Side-chain changes in an antibody against a SET domain protein

The starting design is an antibody Fv that sits against a SET domain-containing protein from the PVC group of bacteria, using loops from both chains and part of its framework.

Target: MTLVRIEIGQSAIHGIGCFAKEPIKKGQMVWRFDEQFDRVLKKEFVNSLPAGAKENLLTYAYVSKTTGDYILSSDDTKFTNHSNTPNISCFVPDGCTGNELVCFANQDIAIGEEMTNDYRDFDVDPYDVESVINGPVSLP

Starting design: VH: EVKLVESGGDLVKPGGSLKLSCAASGFTVSGSDMSWVRQTPDKRLEWVATIYSVGGLIYYPDSVKGRFTISRDNAKNTLYLQIDSLKSEDTAIYFCARFNGPKLRVYWGQGTSVTVSS VL: DIVMTQSPATLSVTPGDRVSLSCRASQTVKDNLHWYQQKSHESPRLLIKFANMLASGIPSRFSGSGSGSDFTLSINSVEPEDVGVYYCQNTYNHQWTFGGGTKLEIK

Structure prediction before any mutation:
Amino acid sequence: MTLVRIEIGQSAIHGIGCFAKEPIKKGQMVWRFDEQFDRVLKKEFVNSLPAGAKENLLTYAYVSKTTGDYILSSDDTKFTNHSNTPNISCFVPDGCTGNELVCFANQDIAIGEEMTNDYRDFDVDPYDVESVINGPVSLP
Amino acid sequence: EVKLVESGGDLVKPGGSLKLSCAASGFTVSGSDMSWVRQTPDKRLEWVATIYSVGGLIYYPDSVKGRFTISRDNAKNTLYLQIDSLKSEDTAIYFCARFNGPKLRVYWGQGTSVTVSS
Amino acid sequence: DIVMTQSPATLSVTPGDRVSLSCRASQTVKDNLHWYQQKSHESPRLLIKFANMLASGIPSRFSGSGSGSDFTLSINSVEPEDVGVYYCQNTYNHQWTFGGGTKLEIK
């Protein structure tokens, strides 16, 4: 669930990205999981989806390090692109059973600046498992 | 299973036109970032067109801009490449490719051969 | 357009060698640099995404480094099956440009 105003737009990184609509200060929380607002999806349900819906979910959901469930943000923050040097840091808070992801600005973020995170910080499967299934094809 | 099958490659004369097709299965073309990539006889890879899923934005390199047109038919789940004003340098195997999403999922077809000669 | 320059053009090695392949961009591509391997009679195979992220199912002897405009693909112990052509690809700023390739051969 976003805690700041955002908009989507054309990204130089990839396709559509997520951009700040207000100034964000270093250390400010910008996103947290909310069990009423965000979608929690079991692996069995995801595997049963029609191809288009399954593809869309696998593109934008992350696999929770806490539960192994798919979590889909219910707002446009799902369009947040990856960076190896992100301006947002995400982690699961220590010390509580059932804790889930929170995200903080790790630097000041200006209006119109693209918001990025490192997918390896929060996604059990930051790799594209479909690339394994669809290895190189034989050419004539 | 994800599958991409290109067709429409042929032997054509310089200045001619050709329309390539890519039939997709196992995913939706409209929900994917799709690209045409060609491999020239010297084994170089060259991107020639991209259509993004969100917004339907289209990009071409300068080498083909104005001569190549990417399009899609969502009802047929098919990607197209219209190639006009063909030059000998357009001789290549043309691959349909899916370069999808923020996690970068990549799928290649088998390609279709285009030969431009007098 | 962003130009991707790969070196060397050909690399001849003995199995077990450690090798490095270079890719340089004409302007910054940040982390949007990916590496592919193409074997004879096959389509390209994704090896490394976002400069240093090993693609699923790729052997750990492959690794990537660099950012911005200078990138390296490393193979820490070359195997005979690694023969092929290696391409870098930029995807930054809507330009999906490939490098010219590096051919890896066994002596």

All structures and changes in binding described here come from computation, and none has been checked by measurement. Antibody residues carry H: for the heavy chain or L: for the light and are numbered sequentially along each chain. Residues without a prefix and colon, such as histidine H14, belong to the target.

CDR-H3 lies against the target's L58 to A61 and Y119, pairing its positive side chains with E55, D123 and D128. The other heavy loops and CDR-L3 meet the stretch from Q10 to I16. CDR-L1 and CDR-L2 approach N84, H82 and R120, while framework residues hold the tail from P136 to L139. Each candidate is built on the running best and compared with it.

The first candidate combines H:D33N, L:D31N and L:L54V. H:D33 hydrogen-bonds to H14, L:D31 rests against N84 and bonds to its backbone, and L:L54 grazes Y127. The calculation strongly disfavors the set and finds no reliable binding arrangement. Both aspartates lose their charge while keeping their shape, so charge may matter at one or both sites.

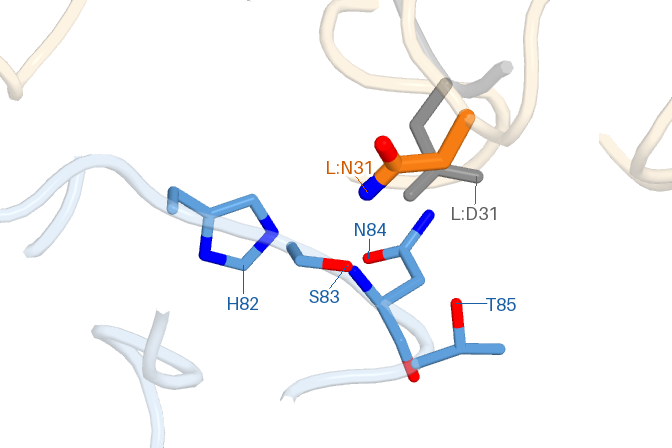
L:D31N is shown near H82, N84 and T85, with the old side chain gray, the new one orange and target residues blue. Here and below, any dashes link polar atoms that lie close in one sampled model; the text goes by what most predictions agree on, which may be fewer bonds.

Next come H:G101N, H:Y107F and L:S56N. H:G101 lightly touches H14 and T59, H:Y107 hydrogen-bonds to N134, and L:S56 skims the region from Y127 to V132. Computed binding goes down. The asparagines gain packing, H:N101 on H14 and L:N56 on V132, but phenylalanine has no hydroxyl to offer N134, and L:N32 loses its bond to the I13 backbone. Those polar losses may outweigh the added contact.

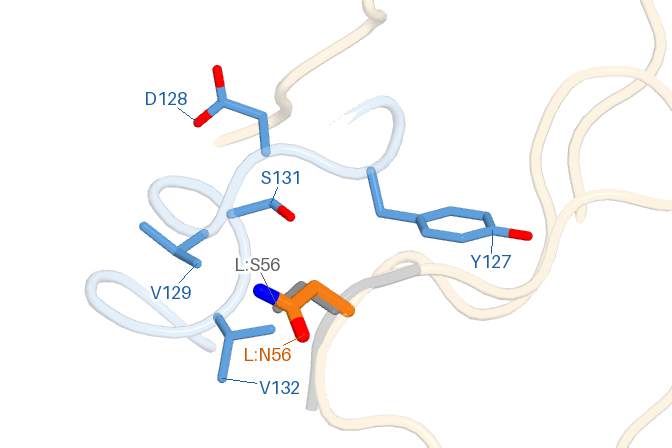
L:S56N is shown with Y127, D128, V129, S131 and V132.

L:D31H and L:F50Y alter two neighbors of N84: the aspartate bonds to its backbone, and the phenylalanine bonds to it through its own backbone while lying against H82. The modelled interaction gets weaker. Tyrosine preserves the phenylalanine's contacts, whereas histidine packs against N84 and T85 without the hydrogen bond. That missing bond is the likelier cost.

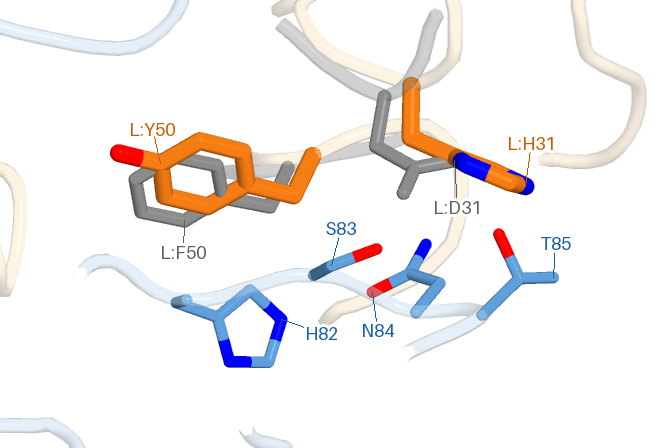
L:D31H and L:F50Y are shown with H82, S83, N84 and T85.

Another candidate carries H:L57V, H:G101A and L:D31E, changing the leucine against Q10, the glycine near H14 and T59, and the aspartate at N84. It is predicted to be very damaging, with no convincing placement on the target. Glutamate keeps the charge but reaches farther, and alanine restricts a loop backbone; either could disturb the fit.

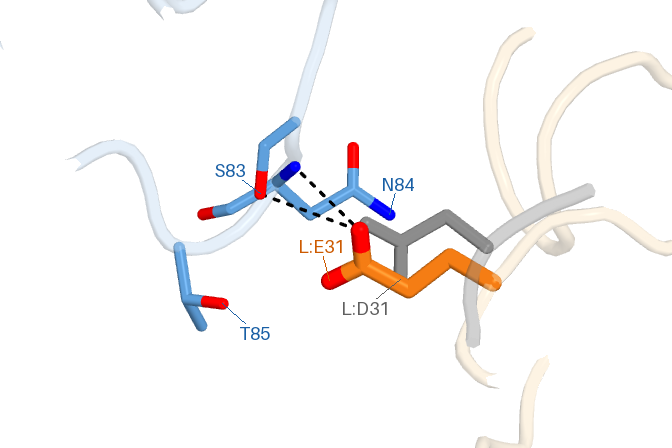
L:D31E is shown beside S83, N84 and T85.

L:N32L, L:F50L and L:S56T replace an asparagine bonded to the I13 backbone, the ring against H82 and the serine near V129. The result is expected to be a weaker binder. The leucines still meet I13 and H82, and threonine packs on V129, but the bond to I13 disappears and L:R45 leaves P136. Nonpolar contact may be a poor substitute for the hydrogen bond or the flat ring.

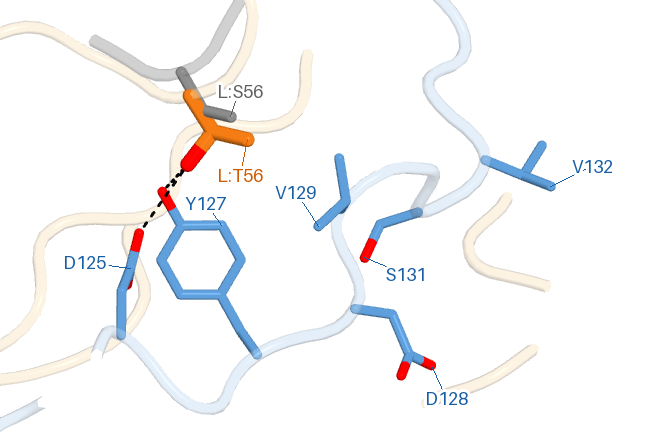
L:S56T is shown with Y127, D128, V129 and V132.

The next changes are H:Y59N, L:M53L and L:Y92D. H:Y59 just reaches Q10, L:M53 lies against H82, R120 and Y127, and L:Y92 covers A12 and I13. Computed binding falls sharply, and no dependable complex emerges. Putting a small charged group against nonpolar A12 and I13 is a plausible cause, although the other changes may contribute.

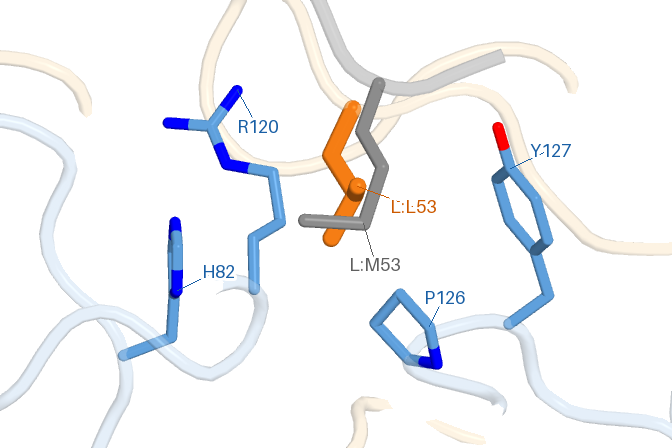
L:M53L is shown with H82, R120, P126 and Y127.

H:R98E, H:K103R and L:N52R redistribute charge. H:R98 forms a salt bridge with E55, H:K103 pairs with D123 and contacts A61 and Y119, and L:N52 hydrogen-bonds to R120. The calculation disfavors this candidate. H:R103 adds a salt bridge to D125 and further backbone bonds, but H:E98 has no stable partner and L:R52 only brushes N84. Both now carry the same charge as their former partners, which probably outweighs the gain.

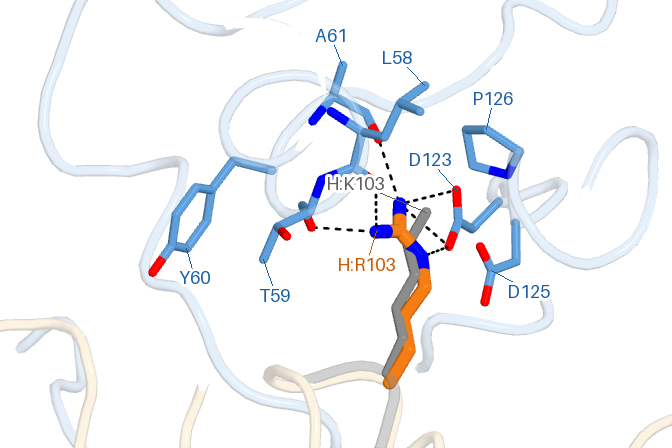
H:K103R is shown with L58, T59, A61, D123 and D125.

H:L57S, H:P102R and L:S56Y change the leucine against Q10, the proline against T59, Y60 and Y119, and the serine near D128 to V132. The combination is predicted to be advantageous and becomes the running best, with all three changes carried forward. H:R102 packs against H14, F79 and Y119 and hydrogen-bonds to N81 and the backbones of I16 and F79. Its long chain and donor-rich tip appear to suit a site that proline could only partly use. L:Y56 covers D128, V129 and V132, and L:K49 gains a salt bridge to D128, while H:S57 keeps little contact with Q10. The gain cannot be assigned to one change.

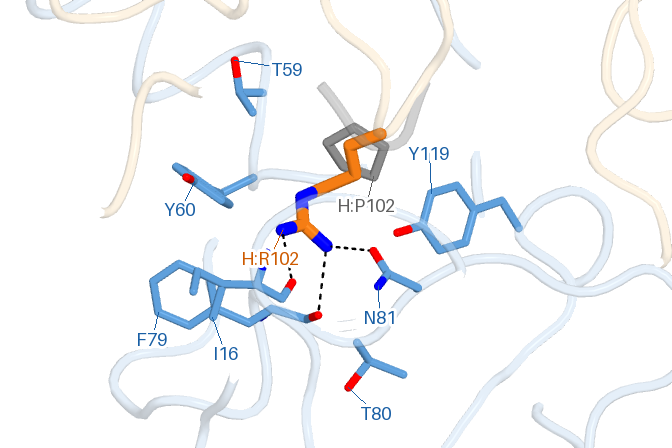
H:P102R is shown with I16, T59, Y60, F79, N81 and Y119.

On this new background, H:Y59E and H:R105M replace a tyrosine now hydrogen-bonded to Q10 and an arginine that bonds to the L58 backbone and rests on Y127. The modelled interaction gets much weaker. Glutamate keeps the Q10 bond, methionine lies against E130 and I133 without bonding to L58, and packing on H14, E55 and V137 is lost elsewhere. Making the antibody more negative may be costly against a target with so many acidic contacts.

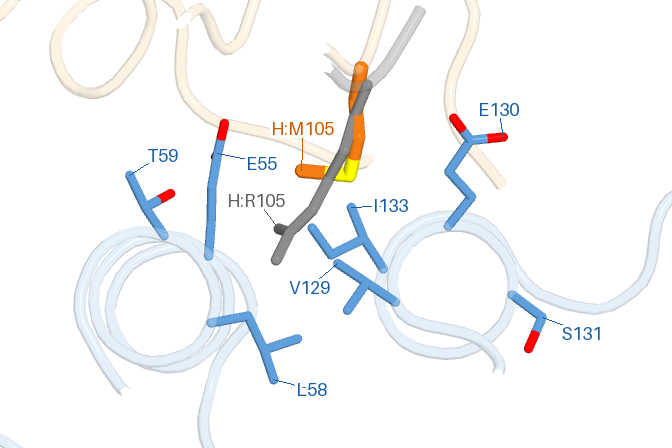
H:R105M is shown with E55, L58, T59, E130 and I133.

H:N100Q, H:Y107N and L:H94N follow. H:N100 hydrogen-bonds to T59, H:Y107 now only skims E130, S131 and N134, and L:H94 packs on Q10 and bonds to the S11 backbone. Computed binding goes up, and all three enter the running best. H:Q100 keeps the T59 bond, H:N107 has no lasting contact, and L:N94 hydrogen-bonds to Q10, while H:T28 gains a bond to E55. Pairing amides at Q10 may help, but H:Y59 loses its own bond there, so the contacts explain the gain only partly.

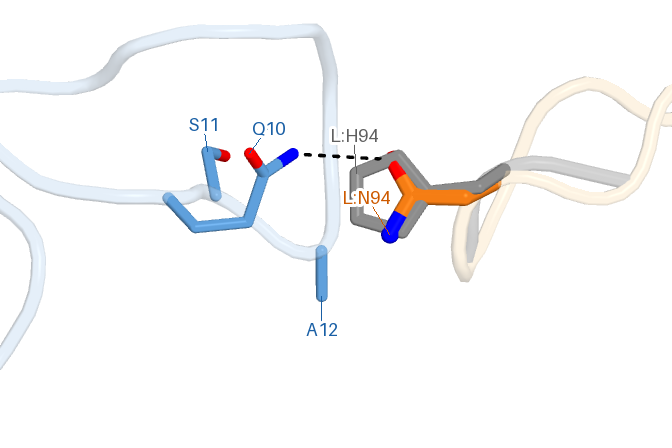
L:H94N is shown with Q10, S11 and A12.

H:Q100N restores the shorter amide facing T59, and L:M53W replaces the methionine against H82 and R120. This pair is favored by the calculation and is carried forward. The T59 bond persists, and tryptophan adds Y119 to its neighbors. Its broad ring probably suits a patch of aromatic side chains and arginine. H:Y59 also regains its bond to Q10, H:R98 pairs with E130, and L:Y56 packs on V132, so the benefit may be spread out.

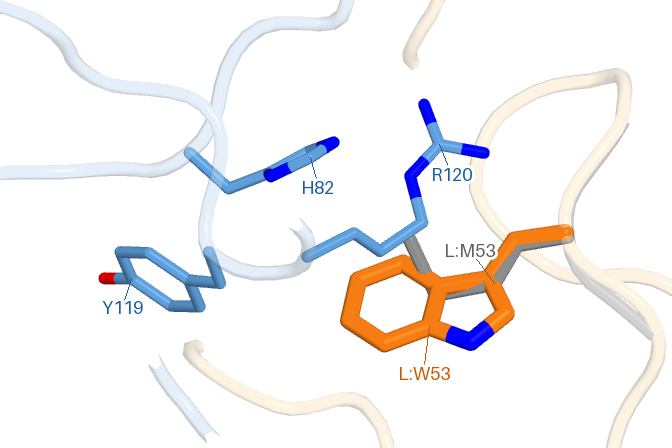
L:M53W is shown with H82, Y119 and R120.

L:N32G, L:F50Y and L:Y92E alter an asparagine that now grazes I13, the ring on H82 and the ring over A12 and I13. The set is predicted to be damaging. L:Y50 again preserves the old contacts, but glycine makes none that last and glutamate scarcely reaches A12. Framework contacts with P136 and L139 also go. Uncovering I13 is a likely cost, consistent with the earlier candidate containing L:Y92D.

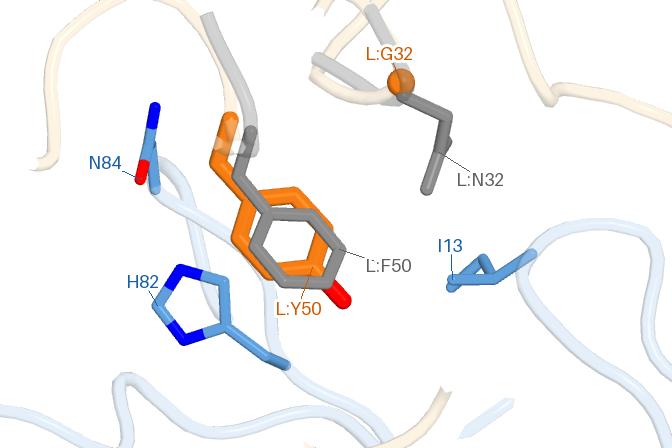
L:F50Y and L:N32G are shown with I13, H82 and N84.

H:Y59I, H:R102L and L:N93Y change the tyrosine bonded to Q10, the arginine bonded to I16, F79 and N81, and an asparagine whose backbone pairs with that of A12. A weaker binder is expected. L:Y93 keeps the backbone bond and adds packing on A12, but isoleucine loses Q10. H:L102 meets T59, Y60 and Y119, as proline did, without arginine's hydrogen bonds. This suggests that the site rewards polar reach as well as bulk.

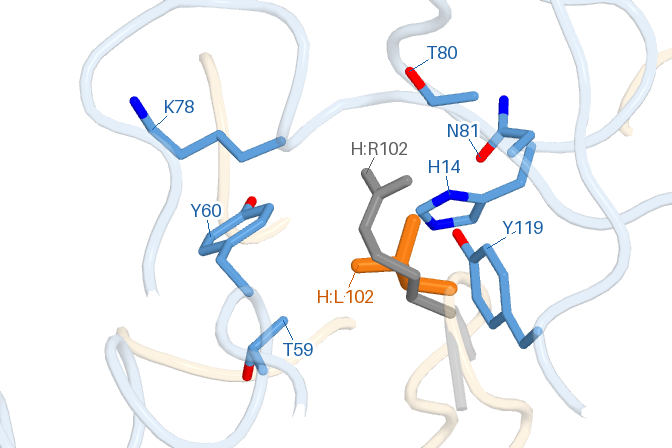
H:R102L is shown with H14, T59, Y60, N81 and Y119.

L:W53M and L:Y56S return two CDR-L2 positions to their starting residues, removing the tryptophan against H82, Y119 and R120 and the tyrosine against V132. Computed binding goes down. Methionine meets R120 and Y127, serine has no steady contact, and H:K103 loses its packing on Y119. New bonds from H:S57 to Q10 and L:K49 to Y127 do not make up the difference. The two aromatic residues therefore appear useful as a pair, though their separate shares are unknown.

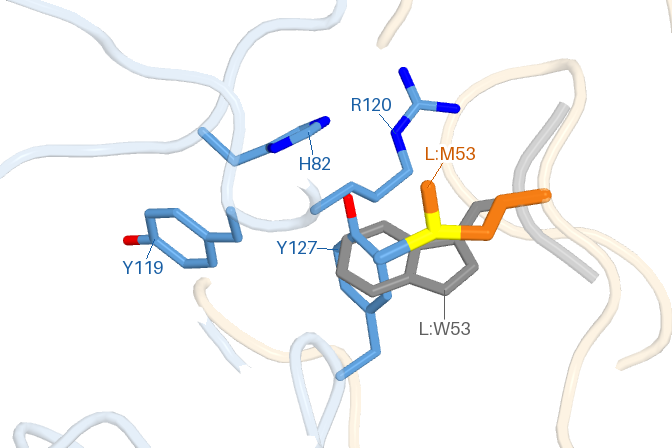
L:W53M is shown with H82, Y119, R120 and Y127.

H:Y59K, H:N107R and L:D31K put positive charges in place of the tyrosine bonded to Q10, an asparagine near N134 and the aspartate at N84. The calculation strongly disfavors them and yields no trustworthy arrangement. Added positive charge is evidently no general remedy. Lysine cannot accept a hydrogen bond as aspartate does, which may matter at N84.

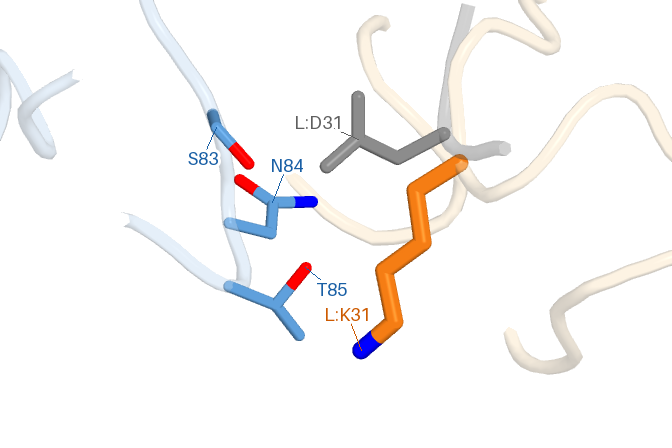
L:D31K is shown beside S83, N84 and T85.

H:R105S and L:Y92W replace an arginine that by now only brushes L58 and T59, and the tyrosine over A12 and I13. The pair is predicted to be tolerated, with binding about level, and the running best stays as it is. Serine touches D128, and tryptophan covers the same residues as tyrosine. An aromatic face may be sufficient there, and the arginine seems dispensable on this background.

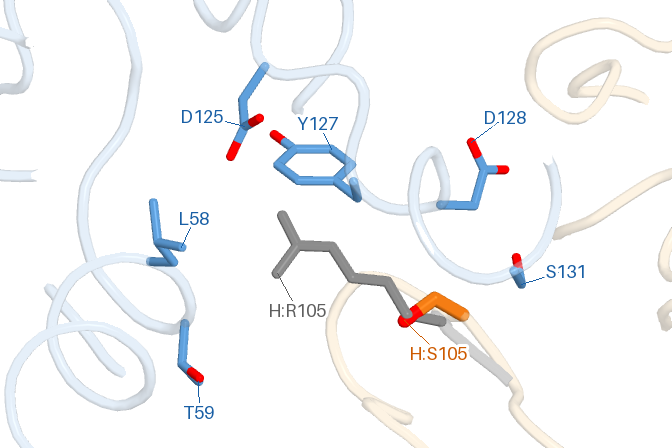
H:R105S is shown with L58, T59, D125, Y127 and D128.

The best design overall is the one reached with H:Q100N and L:M53W. It differs from the start by H:L57S, H:P102R, H:Y107N, L:M53W, L:S56Y and L:H94N, has a confidently modelled interface, and is expected to be a much stronger binder.

Final design: VH: EVKLVESGGDLVKPGGSLKLSCAASGFTVSGSDMSWVRQTPDKRLEWVATIYSVGGSIYYPDSVKGRFTISRDNAKNTLYLQIDSLKSEDTAIYFCARFNGRKLRVNWGQGTSVTVSS VL: DIVMTQSPATLSVTPGDRVSLSCRASQTVKDNLHWYQQKSHESPRLLIKFANWLAYGIPSRFSGSGSGSDFTLSINSVEPEDVGVYYCQNTYNNQWTFGGGTKLEIK

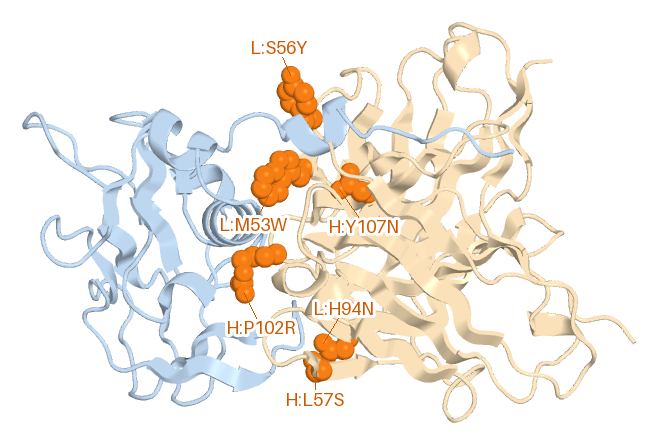
The final complex is shown with the target pale blue, the antibody pale orange and side chains that differ from the start as orange spheres.

For this target, the predictions favor an arginine at H:102 reaching I16, F79 and N81, supported by positive side chains at H:98 and H:103 facing E55, E130 and D123. They favor aromatic surfaces at L:53 against H82, Y119 and R120, at L:56 against V132, and at L:92 over A12 and I13. The best design also retains L:F50 on H82 and the framework contacts with the tail.

Its polar anchors are H:D33 at H14, L:D31 at N84, H:Y59 and L:N94 at Q10, H:N100 at T59 and L:N52 at R120. Every candidate that replaces L:D31 or H:Y59 is disfavored, though always alongside other changes. The predictions argue against acidic residues at L:92, like charges facing E55 or R120, and giving up well-placed hydrogen bonds for packing alone.